Designing a nanobody against a DUF7793 domain-containing protein from Flavobacterium

Target sequence: MIFYENELFILSISNSIVSLEFKSKTIINLSAAQNSVATRLQLQAKNIYPLFLDMRGVTDSDKAGRDYLAQYGFMLTKAVVIVVNPGVSSVITSFYLKRYTAEVPVKVFTEKLKAMEFLNTFI

Starting nanobody, numbered sequentially along the chain: QVQLQESGGGLVQPGGSLRLSCAASGSTVSGNFVGWYRQAPGKQREPVAISLPDGSTNYAEPVKGRFTISRDNAQNKVYLQMNSLKPEDTAVYYCWLLAVKGKDFSWGQGTQVTVSS

The predicted pose of the binder on its target:
């Protein structure tokens, strides 16, 4: 099990799944996007995992941050689930996904357990 | 086929400096993720530094403020400047490249850095 935490997010790798959870009141600007991608890729090394992405703590974003995540956010993944609340995180996620040219399955959920059930089929 | 060749390792006293170099061929350093890992004997490899495609950088906590990653896109090289070296920095250092297109991950054979009195 690998674990990393800073003021913006928690990253963990356990049971062949990489999990990225943004903390409460996080703003996705360019710096936050870069930090999350850089940290995740360094912890994954060359390994490709299903990604559990919890966006429920995100309360705002800017275009540069969304564009960065759309371009690089799913590097080294084989499937992605995104957990959102109705409202801001859902809207931010929809803008982000409009810019993403997916090569892997990506699915959005409002319930963490259902997201994990789906993601476990890609281990 | 992407090939990465590290150089610049060696023996240095605590507090000293080294500059590692990584020459890339078969792919470009420009526009891709590049970085450094290290692995000490009997330990798991650990991240050291990453340079993102836009040129921004991120460092592992043990090396922040002491190490600097940089690129030379014209010569297709990656560097790691290591200052204020400590015995715990002793490891084989590996350069790596992750291509944005094709998603190919490559690394070199490593260069030994030894920090000892």
């Amino acid at each position: 099990m690998i674990f990393y935490e800073n003021e913006l997010f928690i990253l963990s790798i356990s049971n062949s799944i990489v999990s990225l959870e943004f903390k409460s009141k996080t703003i996705i600007n360019l710096s936050a996007a870069q930090n999350s991608v850089a940290t995740r890729l360094q912890l994954q090394a060359k390994n490709i995992y299903p990604l559990f992405l919890d966006m429920r703590g995100v309360t705002d974003s800017d275009k540069a941050g969304r564009d960065y995540l759309a371009q690089y956010g799913f590097m080294l993944t084989k499937a992605v689930v995104i957990v959102v609340n109705p409202g801001v995180s859902s809207v931010i996620t929809s803008f982000y996904l409009k810019r993403y040219t997916a090569e892997v399955p990506v699915k959005v959920f409002t319930e963490k357990l259902k997201a994990m059930e789906f993601l476990n089929t890609f281990i | 086929q992407v090939q990465l060749q590290e150089s610049g390792g060696g023996l240095v006293q605590p507090g000293g400096s080294l500059r590692l170099s990584c020459a890339a061929s078969g792919s470009t350093v420009s526009g891709n993720f590049v970085g450094w890992y290290r692995q000490a004997p009997g330990k798991q490899r650990e991240p050291v530094a990453i340079s993102l495609p836009d040129g921004s950088t991120n460092y592992a906590e043990p090396v922040k403020g002491r190490f600097t990653i940089s690129r030379d896109n014209a010569q297709n090289k990656v560097y790691l400047q290591m200052n204020s070296l400590k015995p715990e920095d002793t490891a084989v250092y590996y350069c790596w490249l992750l291509a944005v297109k094709g998603k190919d991950f490559s690394w070199g054979q490593g260069t030994q850095v030894t920090v000892s009195s």

All structures and binding changes described here are computed predictions, not experimental observations.

Design 1. The substitution N58F lies in the binder's CDR2, where Asn58 hydrogen-bonds to target Asn35 and rests against Ala38. If N58F is introduced, binding is predicted to improve greatly. Phe58 gives up the hydrogen bond but lies against target Gln34, Asn35 and Ala38, while binder Leu52 loses contact with target Tyr68. A broad ring probably gains more by covering this stretch of helix than the amide gained from one hydrogen bond. This design becomes the incumbent, the best so far and the basis for further substitutions.

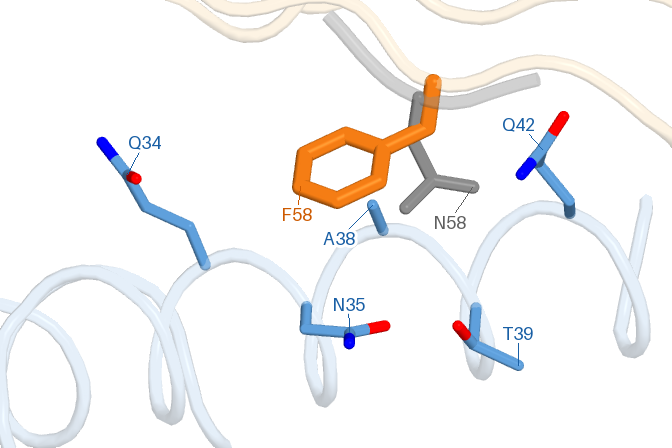
N58F beside target Gln34, Asn35 and Ala38, with the old side chain in gray, the new one in orange and target residues in blue. Throughout, dashed lines are the polar contacts of just the one model drawn; the text follows the consensus of the predictions, so the two can differ.

Design 2. F58Y/F105I alters that same ring and the binder's Phe105, a CDR3 residue touching target Ala45 and Lys46. Checked in silico, the pair looks like a downgrade. Tyr58 keeps all three neighbors and adds a hydrogen bond to the backbone of target Asn35, whereas Ile105 holds Lys46 but loses Ala45. Reduced coverage of that loop is a plausible cost, although the two substitutions cannot be judged separately. The incumbent stays.

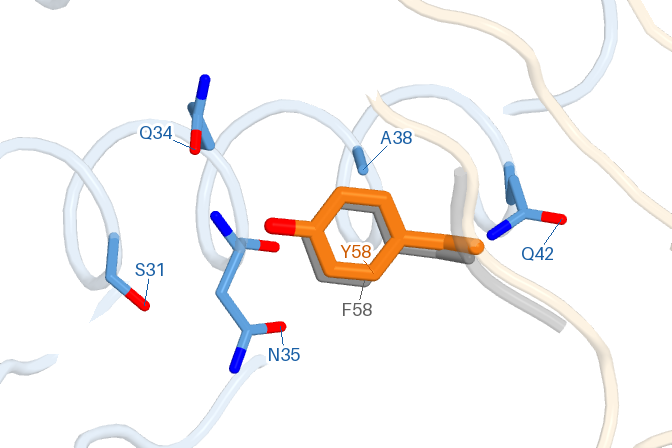
F58Y near target Gln34, Asn35 and Ala38.

Design 3. I50P/L52Q changes two CDR2 residues of the binder: Ile50 contacts target Ala38 and Gln42, and Leu52 contacts Gln34 and Ala38. In silico, the pair should lower affinity sharply. The complex cannot be modelled reliably, so there are no new contacts to read. Proline may disturb the binder's strand, and glutamine puts a polar group by the methyl of target Ala38; either could be responsible. Neither is kept.

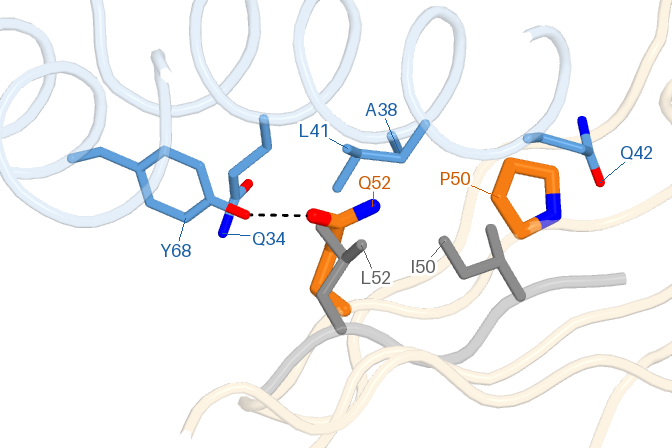
I50P and L52Q with target Gln34, Ala38, Leu41, Gln42 and Tyr68.

Design 4. P53F replaces the CDR2 proline that sits against target Tyr72. If the binder takes this substitution, predicted binding weakens greatly. Its position on the target becomes uncertain. Two aromatic rings can stack well, but there may be no room for a second here, and the loop may depend on proline's rigidity. Pro53 stays.

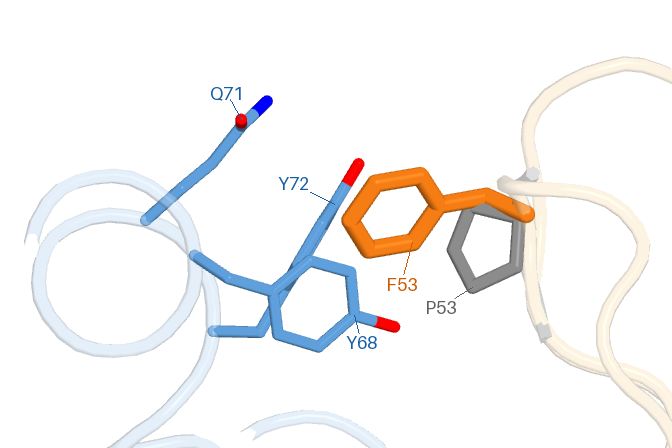
P53F, overlaid on the incumbent's pose, near target Tyr68, Gln71 and Tyr72.

Design 5. F33H/F58S changes two binder rings. Phe33, in CDR1, nestles among target Val37, Leu41, Tyr72 and Met75, while Phe58 covers Gln34, Asn35 and Ala38. The computed check shows a major downgrade, with no dependable binding arrangement. Histidine is smaller and more polar than phenylalanine, a likely mismatch for a hydrophobic patch, and serine offers little of the surface that seemed useful in design 1. The loss cannot be divided between them, and both are dropped.

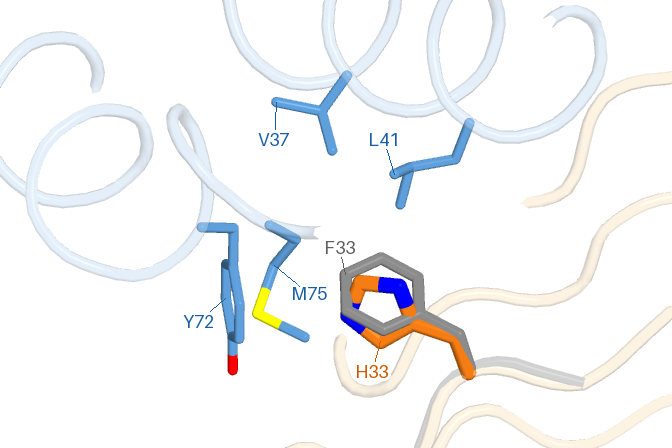
F33H, overlaid on the incumbent's pose, among target Val37, Leu41, Tyr72 and Met75.

Design 6. L98N acts on the binder's CDR3, where Leu98 touches target Leu41, Met75 and Leu76. In silico, it should reduce affinity steeply. The prediction no longer settles on a bound position. Asparagine branches much as leucine does, but its amide would have to shed water among three nonpolar side chains that offer little hydrogen bonding in return. That is the likely penalty, and Leu98 stays.

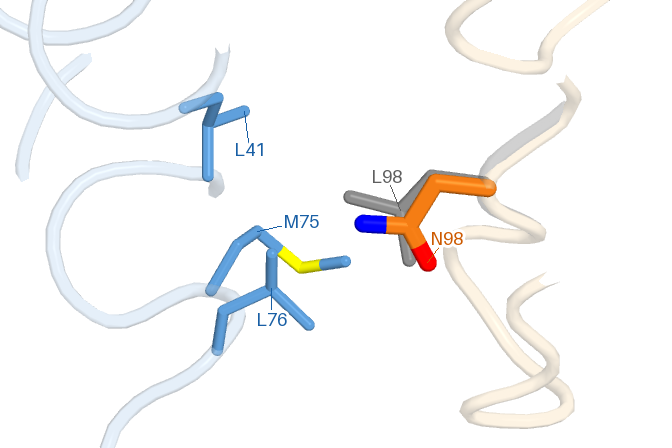
L98N, overlaid on the incumbent's pose, facing target Leu41, Met75 and Leu76.

Design 7. F58I/L98N replaces the binder's ring over target Gln34, Asn35 and Ala38, together with its leucine against Leu41, Met75 and Leu76. If both are introduced, binding is expected to be much weaker. The modelled complex is again unreliable. Since L98N does this by itself, the result says little about isoleucine at position 58. The incumbent is unchanged.

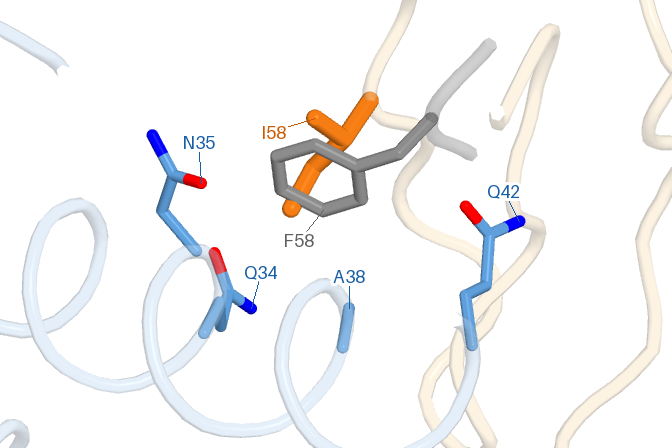
F58I beside target Gln34, Asn35, Ala38 and Gln42.

Design 8. F33W/S56D enlarges the binder's ring among target Val37, Leu41, Tyr72 and Met75, and replaces CDR2 Ser56, which hydrogen-bonds to target Gln34. Checked computationally, this looks like a severe downgrade. No trustworthy placement emerges. Tryptophan may be too bulky for the patch, or the new negative charge may sit badly near the binder's own Asp54. The pair does not distinguish these explanations and is discarded.

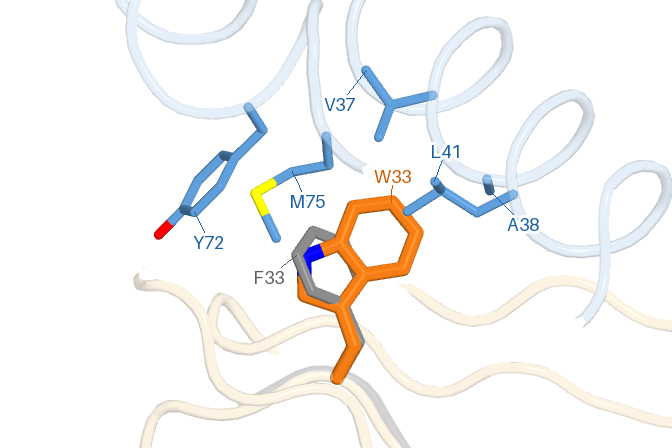
F33W, overlaid on the incumbent's pose, with target Val37, Ala38, Leu41, Tyr72 and Met75.

Design 9. L98I swaps the binder's leucine against target Leu41, Met75 and Leu76 for its isomer. In silico, L98I should lower affinity greatly. Ile98 still reaches Leu41 and Leu76 but not Met75, and binder Lys103 also loses its contact with that methionine. Isoleucine is similarly hydrophobic but branches nearer the backbone, so this site seems to require a particular shape as well as a nonpolar surface. Leu98 is retained.

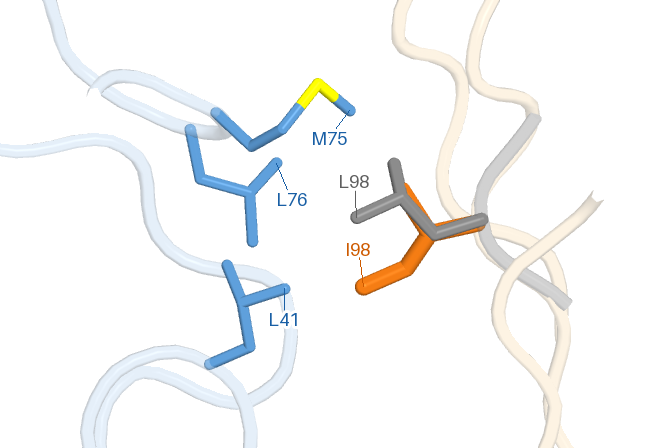
L98I facing target Leu41, Met75 and Leu76.

Design 10. S56A/G102T removes the binder hydroxyl that bonds to target Gln34 and adds a side chain at CDR3 Gly102, which has no stable contact with the target. If the two are introduced, binding is predicted to improve. Ala56 only grazes Gln34, and Thr102 forms no lasting contact either, so the contacts do not explain the gain. Threonine might restrain the loop, but neither substitution can be credited alone. The Ser56 hydrogen bond appears dispensable in this combination, and both substitutions pass into the new incumbent.

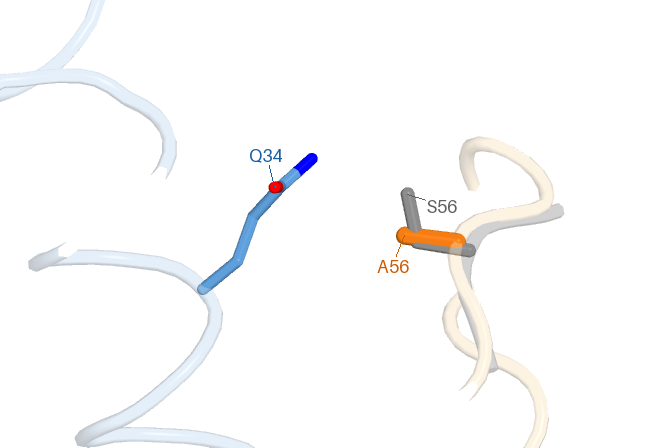
S56A next to target Gln34.

Design 11. F33M/L52E replaces the binder's Phe33, set among target Val37, Leu41, Tyr72 and Met75, and its Leu52, which lies on Gln34 and Ala38. Checked in silico, the pair looks far inferior to the incumbent, and its placement is unresolved. Methionine is nonpolar but lacks a rigid, flat face, while glutamate brings a charge to a spot that leucine covered with hydrocarbon. Either could be costly, and neither is carried forward.

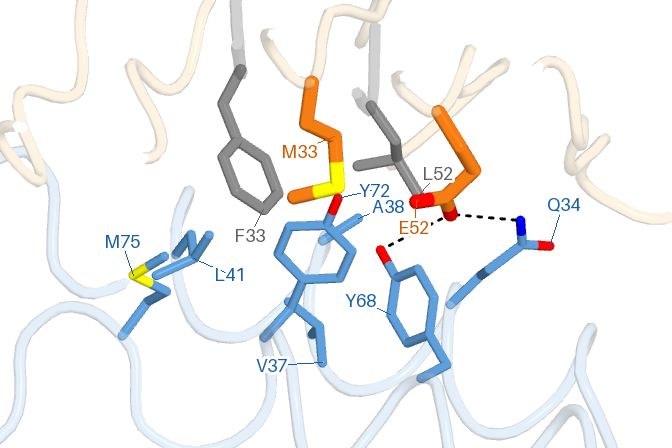
F33M and L52E with target Gln34, Val37, Ala38, Leu41, Tyr72 and Met75.

Design 12. F33Q changes only the binder's ring against target Val37, Leu41, Tyr72 and Met75. In silico, it should cause a large drop in affinity. No credible complex is obtained. With no accompanying substitution, the loss belongs to position 33, probably because a flexible polar amide is a poor cover for this hydrophobic patch. Phe33 stays.

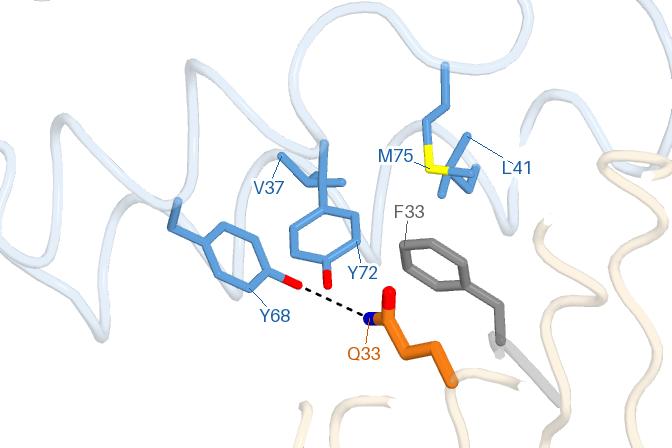
F33Q among target Val37, Leu41, Tyr68, Tyr72 and Met75.

Design 13. F33M/L52R again exchanges binder Phe33, in the patch around target Leu41 and Tyr72, along with Leu52, which touches Gln34 and Ala38. If this pair is introduced, predicted binding falls steeply. The binder again lacks a well-defined position. Reversing the charge at 52 does not rescue design 11, but both designs contain F33M, so they cannot establish that charge is the problem. The incumbent stands.

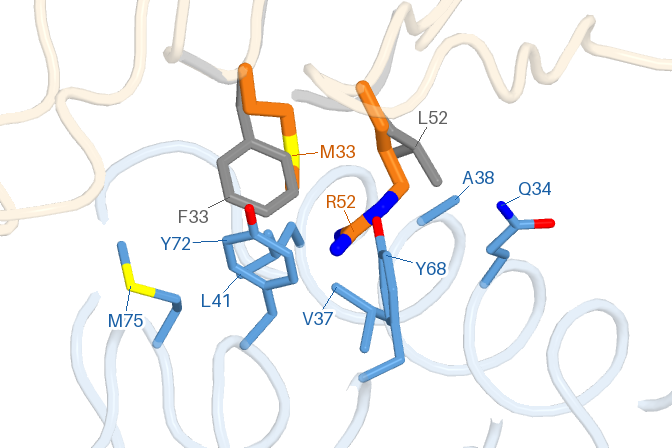
F33M and L52R, overlaid on the incumbent's pose, with target Gln34, Ala38, Leu41, Tyr72 and Met75.

Design 14. L98T/F105Y alters two CDR3 residues of the binder, Leu98 against target Leu41, Met75 and Leu76, and Phe105 against Ala45 and Lys46. The computed result is a large downgrade. Thr98 loses Leu41 and only brushes Met75 and Leu76, while Tyr105 keeps Lys46 but loses Ala45. A short, partly polar residue probably underfills the site at 98, in line with designs 6 and 9, though the tyrosine may contribute too. Both are dropped.

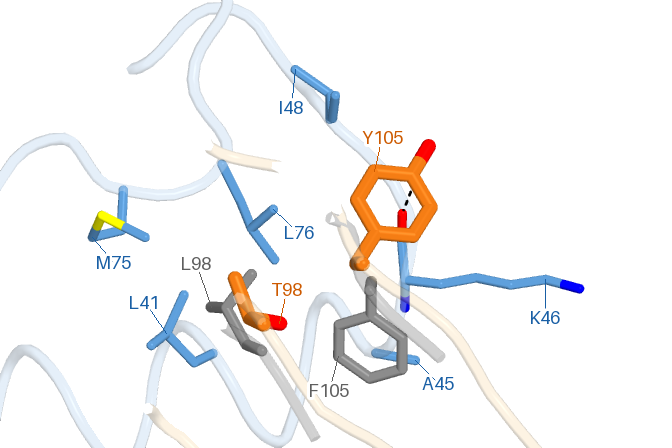
L98T and F105Y with target Leu41, Ala45, Lys46, Met75 and Leu76.

Design 15. L52F/L98M replaces two binder leucines, one on target Gln34 and Ala38 and the other on Leu41, Met75 and Leu76. In silico, affinity should be much lower. The bound arrangement is too uncertain to yield contacts. Both new residues are hydrophobic, which points to fit: the ring may crowd the target helix, or methionine may fail to reproduce leucine's forked end. Both leucines stay.

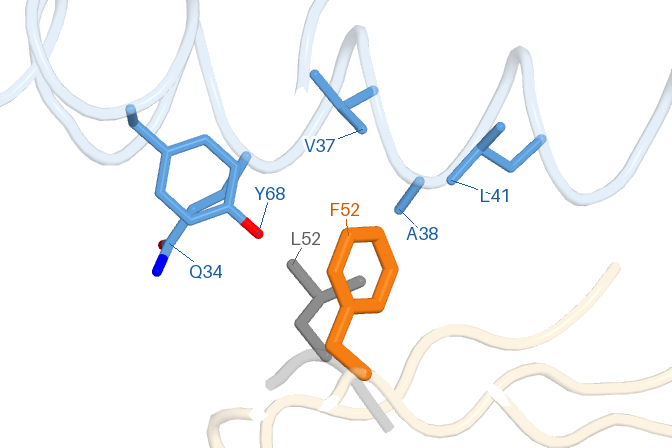
L52F near target Gln34, Val37, Ala38, Leu41 and Tyr68.

Design 16. F33I puts a branched aliphatic side chain in place of the binder's ring among target Val37, Leu41, Tyr72 and Met75. If F33I is introduced, binding is predicted to weaken greatly. Ile33 makes only marginal contact with Leu41 and loses the other three. Binder Leu52 gains target Tyr68 and Ala56 settles against Gln34, but these do not compensate. Hydrophobicity alone seems insufficient here without the reach and flat face of phenylalanine. The incumbent remains.

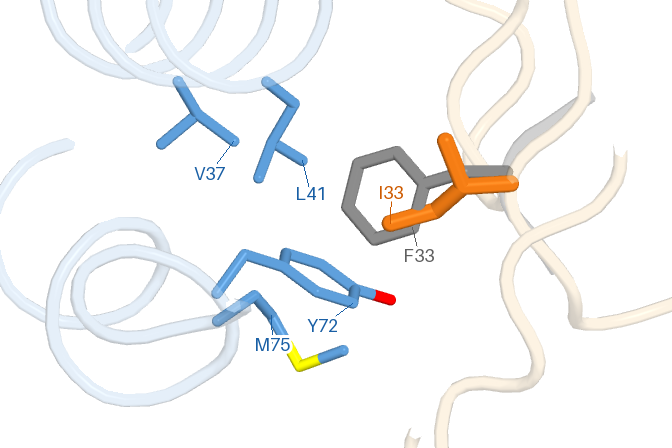
F33I among target Val37, Leu41, Tyr72 and Met75.

The best design overall is design 10, which carries S56A/N58F/G102T. It is predicted to bind far better than the starting nanobody, and its interface is modelled with confidence.

Final sequence: QVQLQESGGGLVQPGGSLRLSCAASGSTVSGNFVGWYRQAPGKQREPVAISLPDGATFYAEPVKGRFTISRDNAQNKVYLQMNSLKPEDTAVYYCWLLAVKTKDFSWGQGTQVTVSS

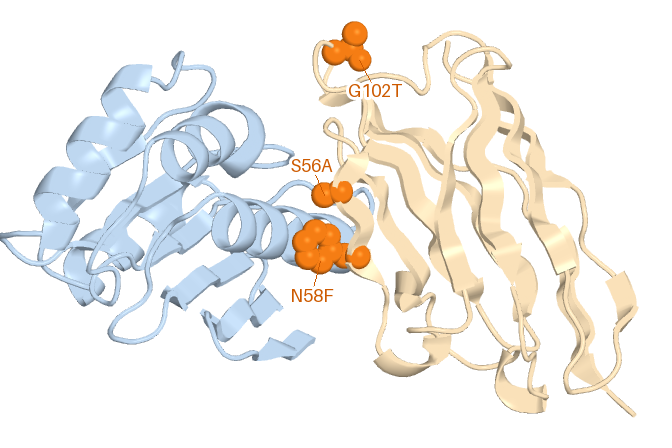
The whole final complex, with the target in pale blue, the binder in pale orange and the side chains that differ from the start as orange spheres.

For this target, the predictions favor a closely fitted hydrophobic center. Binder Phe33 covers target Val37, Leu41, Tyr72 and Met75, and Leu98 meets Leu41, Met75 and Leu76. At both positions, a polar replacement and an isoleucine are each enough to cause a large predicted loss. Binder Pro53 and Val100 also contact Tyr72, and a bulky ring at 53 is disfavored.

Along the target helix from Gln34 to Gln42, the predictions favor phenylalanine at binder position 58, the only gain traced to a single substitution. Ile50 and Leu52 are best left as medium-sized aliphatic residues, and Phe105 as the cover for target Ala45 and Lys46, although these three were changed only in pairs. Ala56 and Thr102 are favored together.

The surrounding contacts were never varied, so their worth is untested. Binder Tyr37 bonds to the backbone of target Gln42 and touches Ala45, Pro47 rests on Gln42, and Trp107 meets Lys46. Binder Asp54 bonds to target Gln34 and touches Tyr68, while Lys103 contacts Met75 and forms a salt bridge with target Glu103. Overall, the predictions favor well-shaped nonpolar coverage over extra hydrogen bonds, and they argue against polar, shortened or differently branched side chains at binder positions 33 and 98.